Mutating an antibody Fv against a lipoyl-binding domain

The target is a lipoyl-binding domain-containing protein from Bacillota.

Target sequence: MAKYEVNMPKFGATMEDGEIVEWYKNVGDPVKKGDKLCSIMTEKLTNDLEAMHDGTLTEISTQVGEKANCGDIIGYIED

Starting heavy and light chains, each numbered sequentially: VH: QVQLKQSDAELVKPGASVKISCKASGYTFTDYAIHWVKQKPEQGLDWIGYINPSGGDTKYNEKFKDKVTLTADKSSSTASMHLNSLTSEDSAVYFCKRYDSRDYYWGQGTTLTVSS VL: DILMTQSHKFMSTSVGDRVSITCKASQDIKKYLAWYQQKPGRSPKVLIYSASNRATGVPDRFTGSGSGTDFTLTISNVQSEDLTDYFCQQSSKLPFTFGVGTKLELK

Every structure and binding outcome here comes from computation rather than experiment.

Q: Heavy Asp31 makes a backbone hydrogen bond to target Lys25, while heavy Ser54 and Tyr99 rest on target Pro30 and Asn26. How would affinity compare after heavy Asp31→Ser + Ser54→Asp + Tyr99→Phe?

A: Predicted affinity is higher, making this the current lead. All three contacts persist, and Asp54 adds a salt bridge to target Lys32. That charge pairing plausibly helps, though the trial cannot separate the mutations.

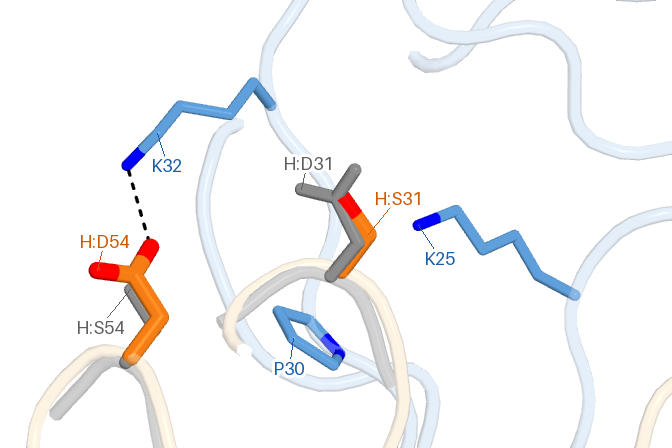
Heavy Asp31→Ser + Ser54→Asp near target Lys25, Pro30 and Lys32, with old side chains gray, new ones orange and target residues blue. Only one of the repeated predictions is pictured each time, with dashes for its possible hydrogen bonds; only those that persist from model to model count as bonds in the text.

Q: In the current lead, heavy Ser31 bonds to target Lys25, heavy Asp54 pairs with target Lys32, and heavy Ser101 hydrogen-bonds to target Trp23's backbone. Does heavy Ser31→Asp + Asp54→Ser + Ser101→Ala make the binder less effective?

A: Yes, it is predicted to be less effective, so the lead stands. Asp31 keeps its bond, but the salt bridge disappears, and Ala101, lacking a hydroxyl, simply leans on target Glu22. Either loss could matter.

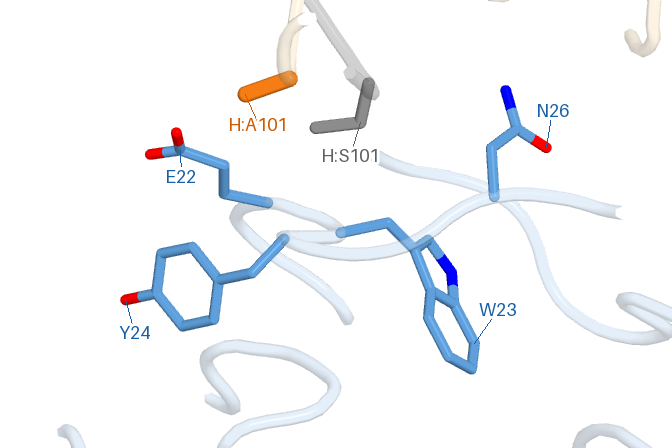
Heavy Ser101→Ala near target Glu22, Trp23, Tyr24 and Asn26.

Q: Heavy Tyr50 covers target Val27, Gly28 and Thr56. Light Tyr32 hydrogen-bonds to target Ser61 and Glu66, and light Ser91 grazes target Gln63. Does heavy Tyr50→Met + light Tyr32→Leu + light Ser91→Ala damage the interface?

A: Yes, predicted binding suffers badly, and the lead is kept. The binder shifts: Met50 misses target Val27, Leu32 meets target Ile60 and Gln63 without hydrogen bonds, and heavy residues 31 to 33 lose contacts. Removing two aromatic rings may unseat it, but no single mutation can be blamed.

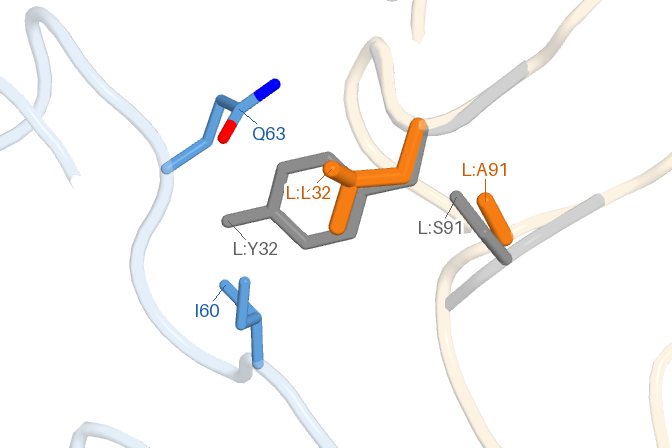
Light Tyr32→Leu + Ser91→Ala near target Ile60 and Gln63, with the earlier binder overlaid on the variant's pose.

Q: Heavy Tyr32 and Pro53 lie against target Asp29 and Pro30, and heavy Asp57 hydrogen-bonds to target Thr56. Would heavy Tyr32→Val + Pro53→Asp + Asp57→Asn strengthen the grip?

A: No, the predicted grip is much weaker, and none is kept. The variant cannot be placed reliably, so its contacts are unknown. Losing a broad ring or a loop-stiffening proline could contribute.

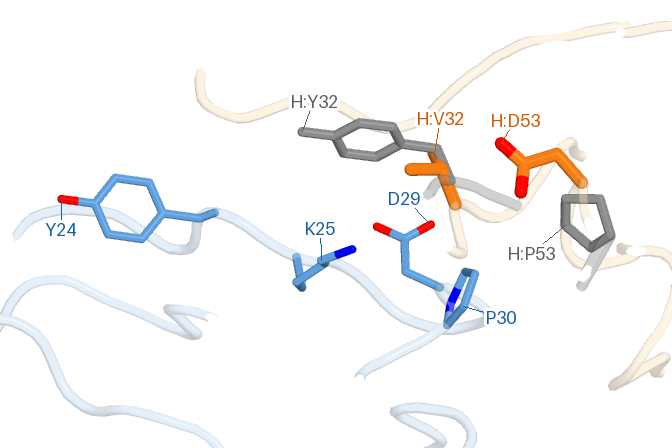
Heavy Tyr32→Val + Pro53→Asp, overlaid on the lead's pose near target Lys25, Asp29 and Pro30.

Q: Does heavy Asp57→Ser alone, changing that hydrogen-bond partner of target Thr56, weaken or strengthen the association?

A: It is predicted to do neither, so Asp57 stays. The shorter serine only brushes Thr56, suggesting that this bond is dispensable.

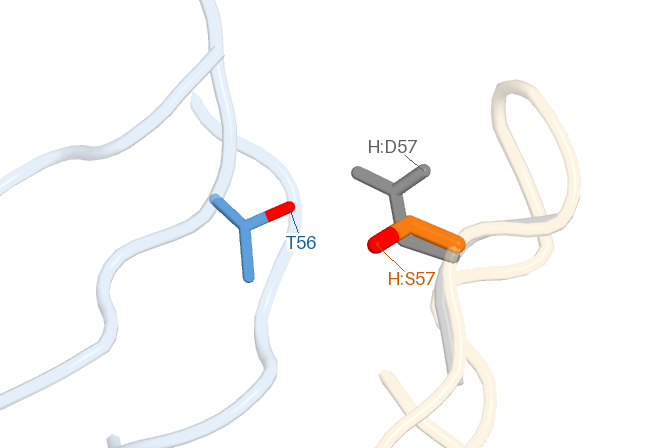
Heavy Asp57→Ser beside target Thr56.

Q: Heavy Ala33 sits against target Gly28 and makes a backbone hydrogen bond to target Asp29. Imagine the current lead with only heavy Ala33→Asn. How would affinity compare?

A: Predicted affinity is far lower, and alanine is retained. Asn33 hydrogen-bonds to target Gly28 and Thr56, but the binder moves, breaking the bonds from heavy Ser31 to target Lys25 and heavy His35 to target Val27. Such a close approach to glycine probably leaves room for only a small side chain.

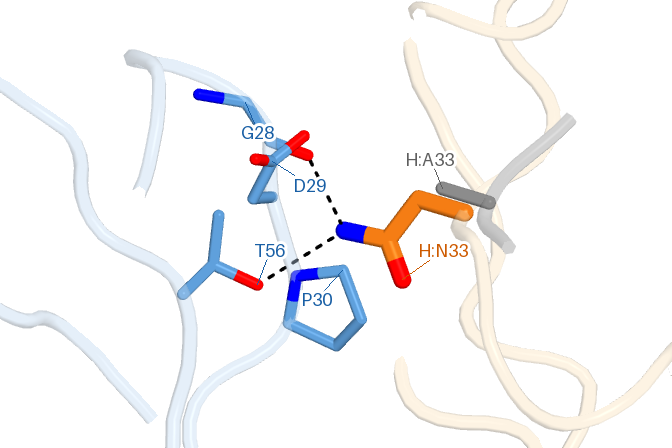
Heavy Ala33→Asn near target Gly28, Asp29, Pro30 and Thr56, with the earlier binder overlaid on the variant's pose.

Q: Light Lys93 has no lasting contact with the target. Does light Lys93→Ser make the binder less effective?

A: No, it is predicted to be more effective and becomes the current lead. Ser93 makes no steady contact either. Elsewhere, heavy Phe99 reaches target Lys25, heavy Tyr32 leaves target Asp29, and light Tyr32 loses its bond to target Glu66. These changes do not clearly explain the gain.

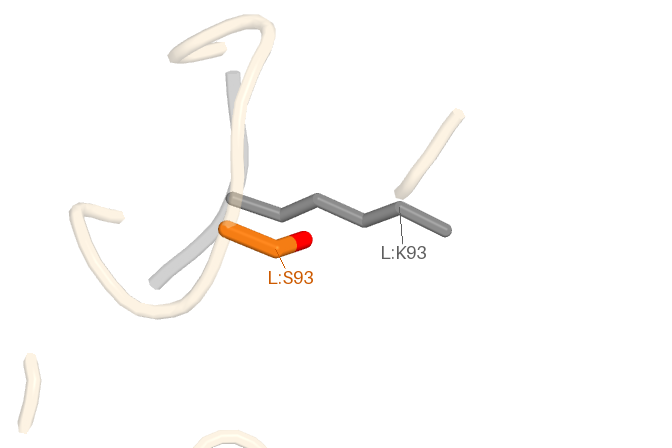
Light Lys93→Ser, with no target residue close enough to draw.

Q: Heavy Asn52 rests on target Pro30 and hydrogen-bonds to target Thr56. Does heavy Asn52→Tyr damage the interface?

A: Yes, predicted binding suffers severely, so Asn52 remains. No dependable binding position emerges. A bulky ring probably cannot fit where the compact amide both packs and bonds.

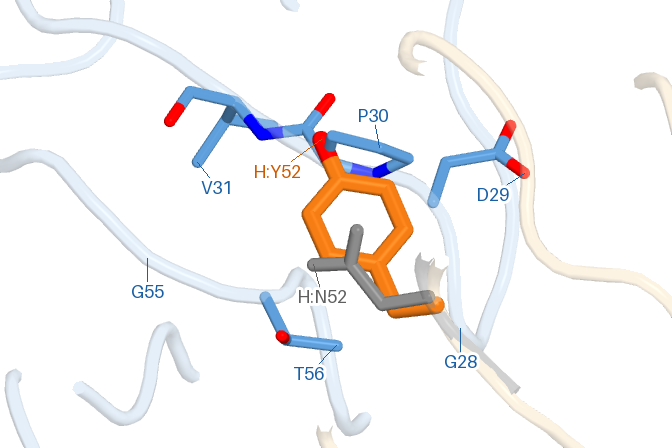
Heavy Asn52→Tyr, overlaid on the lead's pose near target Gly28, Pro30, Gly55 and Thr56.

Q: Heavy Ser31 holds target Lys25 through a backbone hydrogen bond. Would heavy Ser31→Pro strengthen the grip?

A: No, it greatly weakens the modelled grip and is dropped. Pro31 only skims target Lys25, Asp29 and Pro30, and the bond is gone. Proline's ring restricts the backbone, likely preventing the geometry that both aspartate and serine allow.

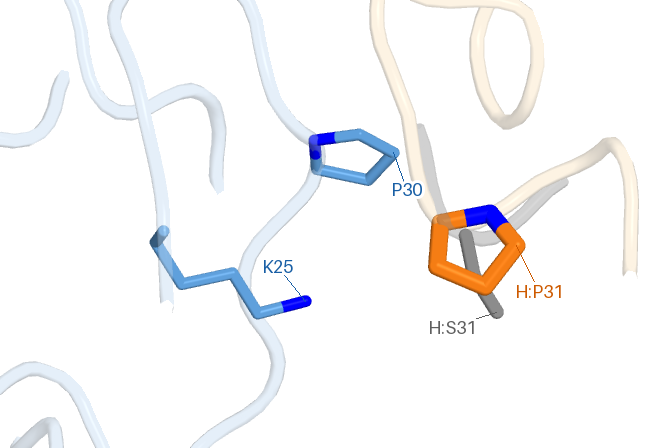
Heavy Ser31→Pro near target Lys25 and Pro30.

Q: Does heavy Asn52→His, replacing the amide that touches target Pro30 and Thr56, weaken or strengthen the association?

A: It sharply weakens the predicted association, leaving the lead unchanged. The binder's placement is again uncertain. Histidine, like tyrosine, can hydrogen-bond, so both results suggest that size and shape matter here beyond polarity.

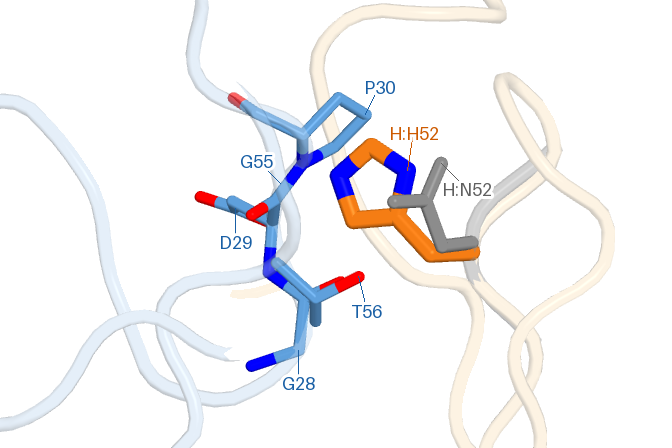
Heavy Asn52→His, overlaid on the lead's pose near target Gly28, Pro30, Gly55 and Thr56.

Q: Light Asn53 just grazes target Val64. How would a version with only light Asn53→Phe compare in affinity?

A: Predicted affinity is roughly unchanged, and the mutation is not kept. Phe53 lies against target Val64 and Gly65, but this patch may be too exposed for extra contact to pay off.

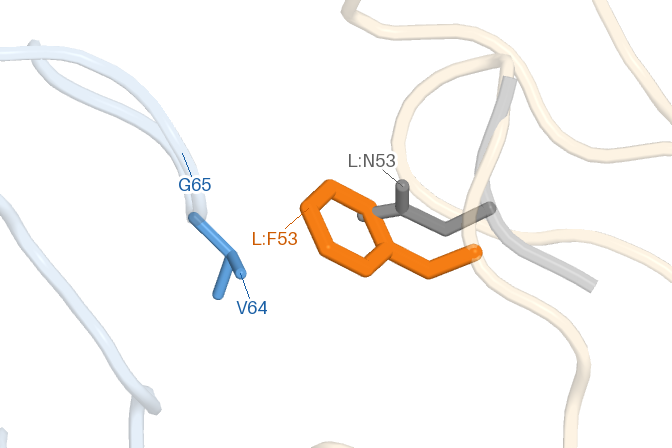
Light Asn53→Phe beside target Val64 and Gly65.

Q: Light Tyr32 now rests on target Gln63, without its earlier hydrogen bonds. Does light Tyr32→Phe make the binder less effective?

A: No, it is predicted to be more effective, giving a new lead. Phe32 spreads across target Ile60, Ser61, Thr62 and Gln63, and neighboring light Lys31 gains a backbone hydrogen bond to target Glu66. Shedding a hydroxyl that had no target partner may let the ring settle closer.

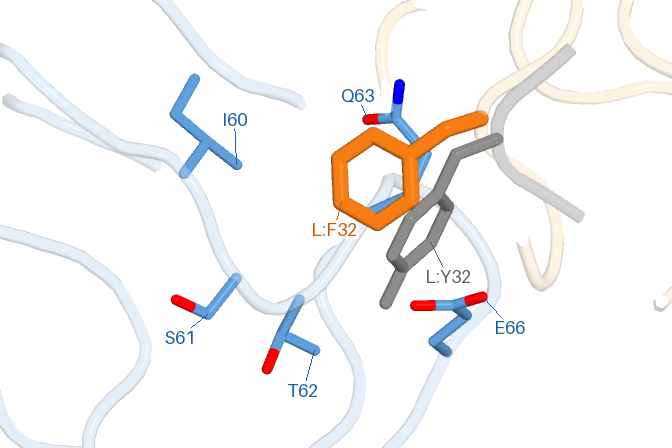
Light Tyr32→Phe near target Ile60, Ser61, Thr62, Gln63 and Glu66.

Q: Heavy Tyr50 spans target Val27, Gly28 and Thr56. Does heavy Tyr50→Ile damage the interface?

A: Yes, predicted binding suffers greatly, and tyrosine stays. The model finds no trustworthy arrangement. Isoleucine is hydrophobic, but its short, branched shape probably cannot cover this surface as a flat ring does.

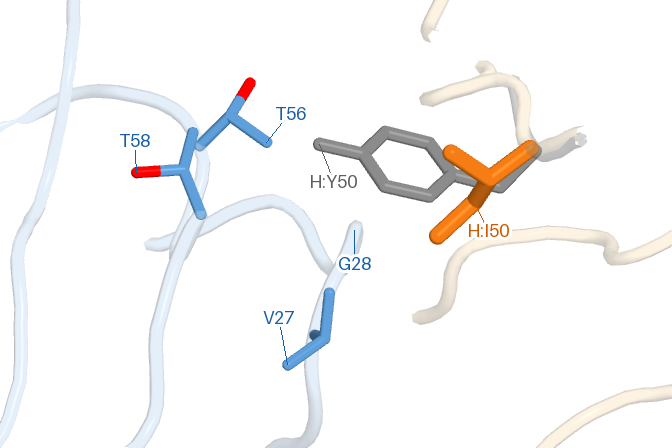
Heavy Tyr50→Ile, overlaid on the lead's pose near target Val27, Gly28, Thr56 and Thr58.

Q: Heavy Ser31 still makes its backbone hydrogen bond to target Lys25. Would heavy Ser31→Glu strengthen the grip?

A: No, predicted binding stays about where it was, so serine remains. Glu31 keeps the bond but forms no salt bridge with the lysine. Backbone geometry seems to matter more here than charge.

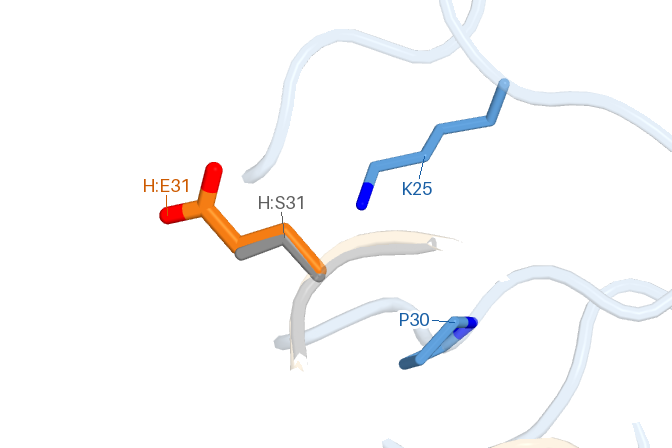
Heavy Ser31→Glu near target Lys25 and Pro30.

Q: Does heavy Tyr50→Glu, replacing the ring over target Val27, Gly28 and Thr56, weaken or strengthen the association?

A: It greatly weakens the predicted association, and the lead holds. No reliable complex is modelled. Glutamate would bring an unpaired charge to this uncharged patch and, like methionine and isoleucine, lacks the broad ring that seems to suit it.

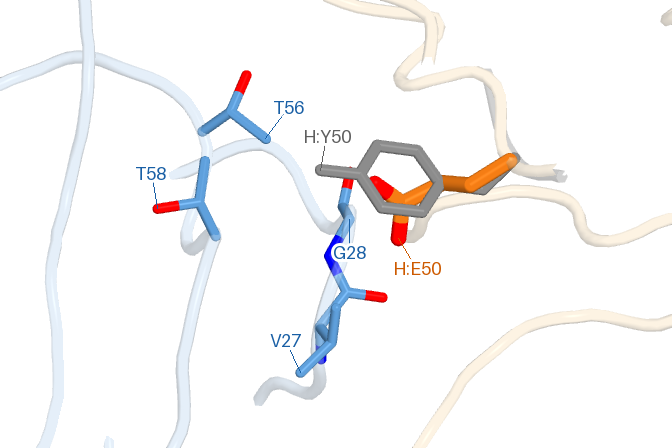
Heavy Tyr50→Glu, overlaid on the lead's pose near target Val27, Gly28, Thr56 and Thr58.

The best design overall carries heavy Asp31→Ser + Ser54→Asp + Tyr99→Phe and light Tyr32→Phe + Lys93→Ser. It is predicted to bind far better than the start, with a confidently modelled interface.

Final sequences: VH: QVQLKQSDAELVKPGASVKISCKASGYTFTSYAIHWVKQKPEQGLDWIGYINPDGGDTKYNEKFKDKVTLTADKSSSTASMHLNSLTSEDSAVYFCKRFDSRDYYWGQGTTLTVSS VL: DILMTQSHKFMSTSVGDRVSITCKASQDIKKFLAWYQQKPGRSPKVLIYSASNRATGVPDRFTGSGSGTDFTLTISNVQSEDLTDYFCQQSSSLPFTFGVGTKLELK

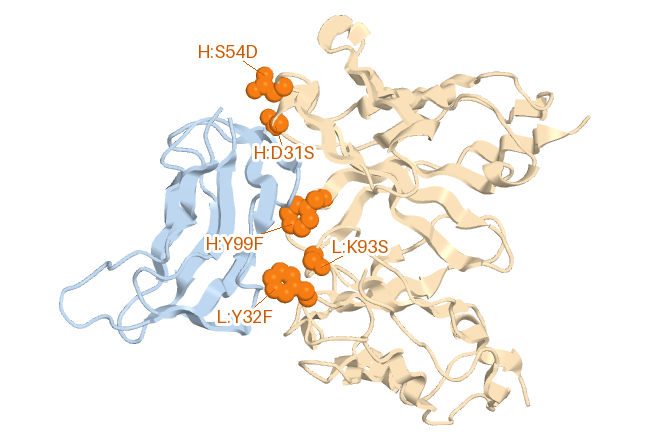
The final complex, with the target pale blue, the binder pale orange and side chains that differ from the start as orange spheres.

The predictions favor a close heavy-chain fit around target Lys25 to Pro30 and Thr56. That means a small alanine at heavy 33, an aromatic tyrosine at heavy 50, a compact asparagine at heavy 52, and a residue at heavy 31 that preserves the backbone bond. Heavy Asp54, opposite target Lys32, and heavy Phe99 belong to the favored combination, though neither is tested alone. Heavy Ser101 and Arg102 supply polar partners for target Glu22, also without separate tests.

On the light chain, the predictions favor phenylalanine at 32 against target Ile60 to Gln63 and, for unclear reasons, serine at 93. The mutations tried at heavy 57 and light 53 make little difference. The changes to avoid are proline at heavy 31, extra bulk at heavy 33 or 52, and loss of the ring at heavy 50.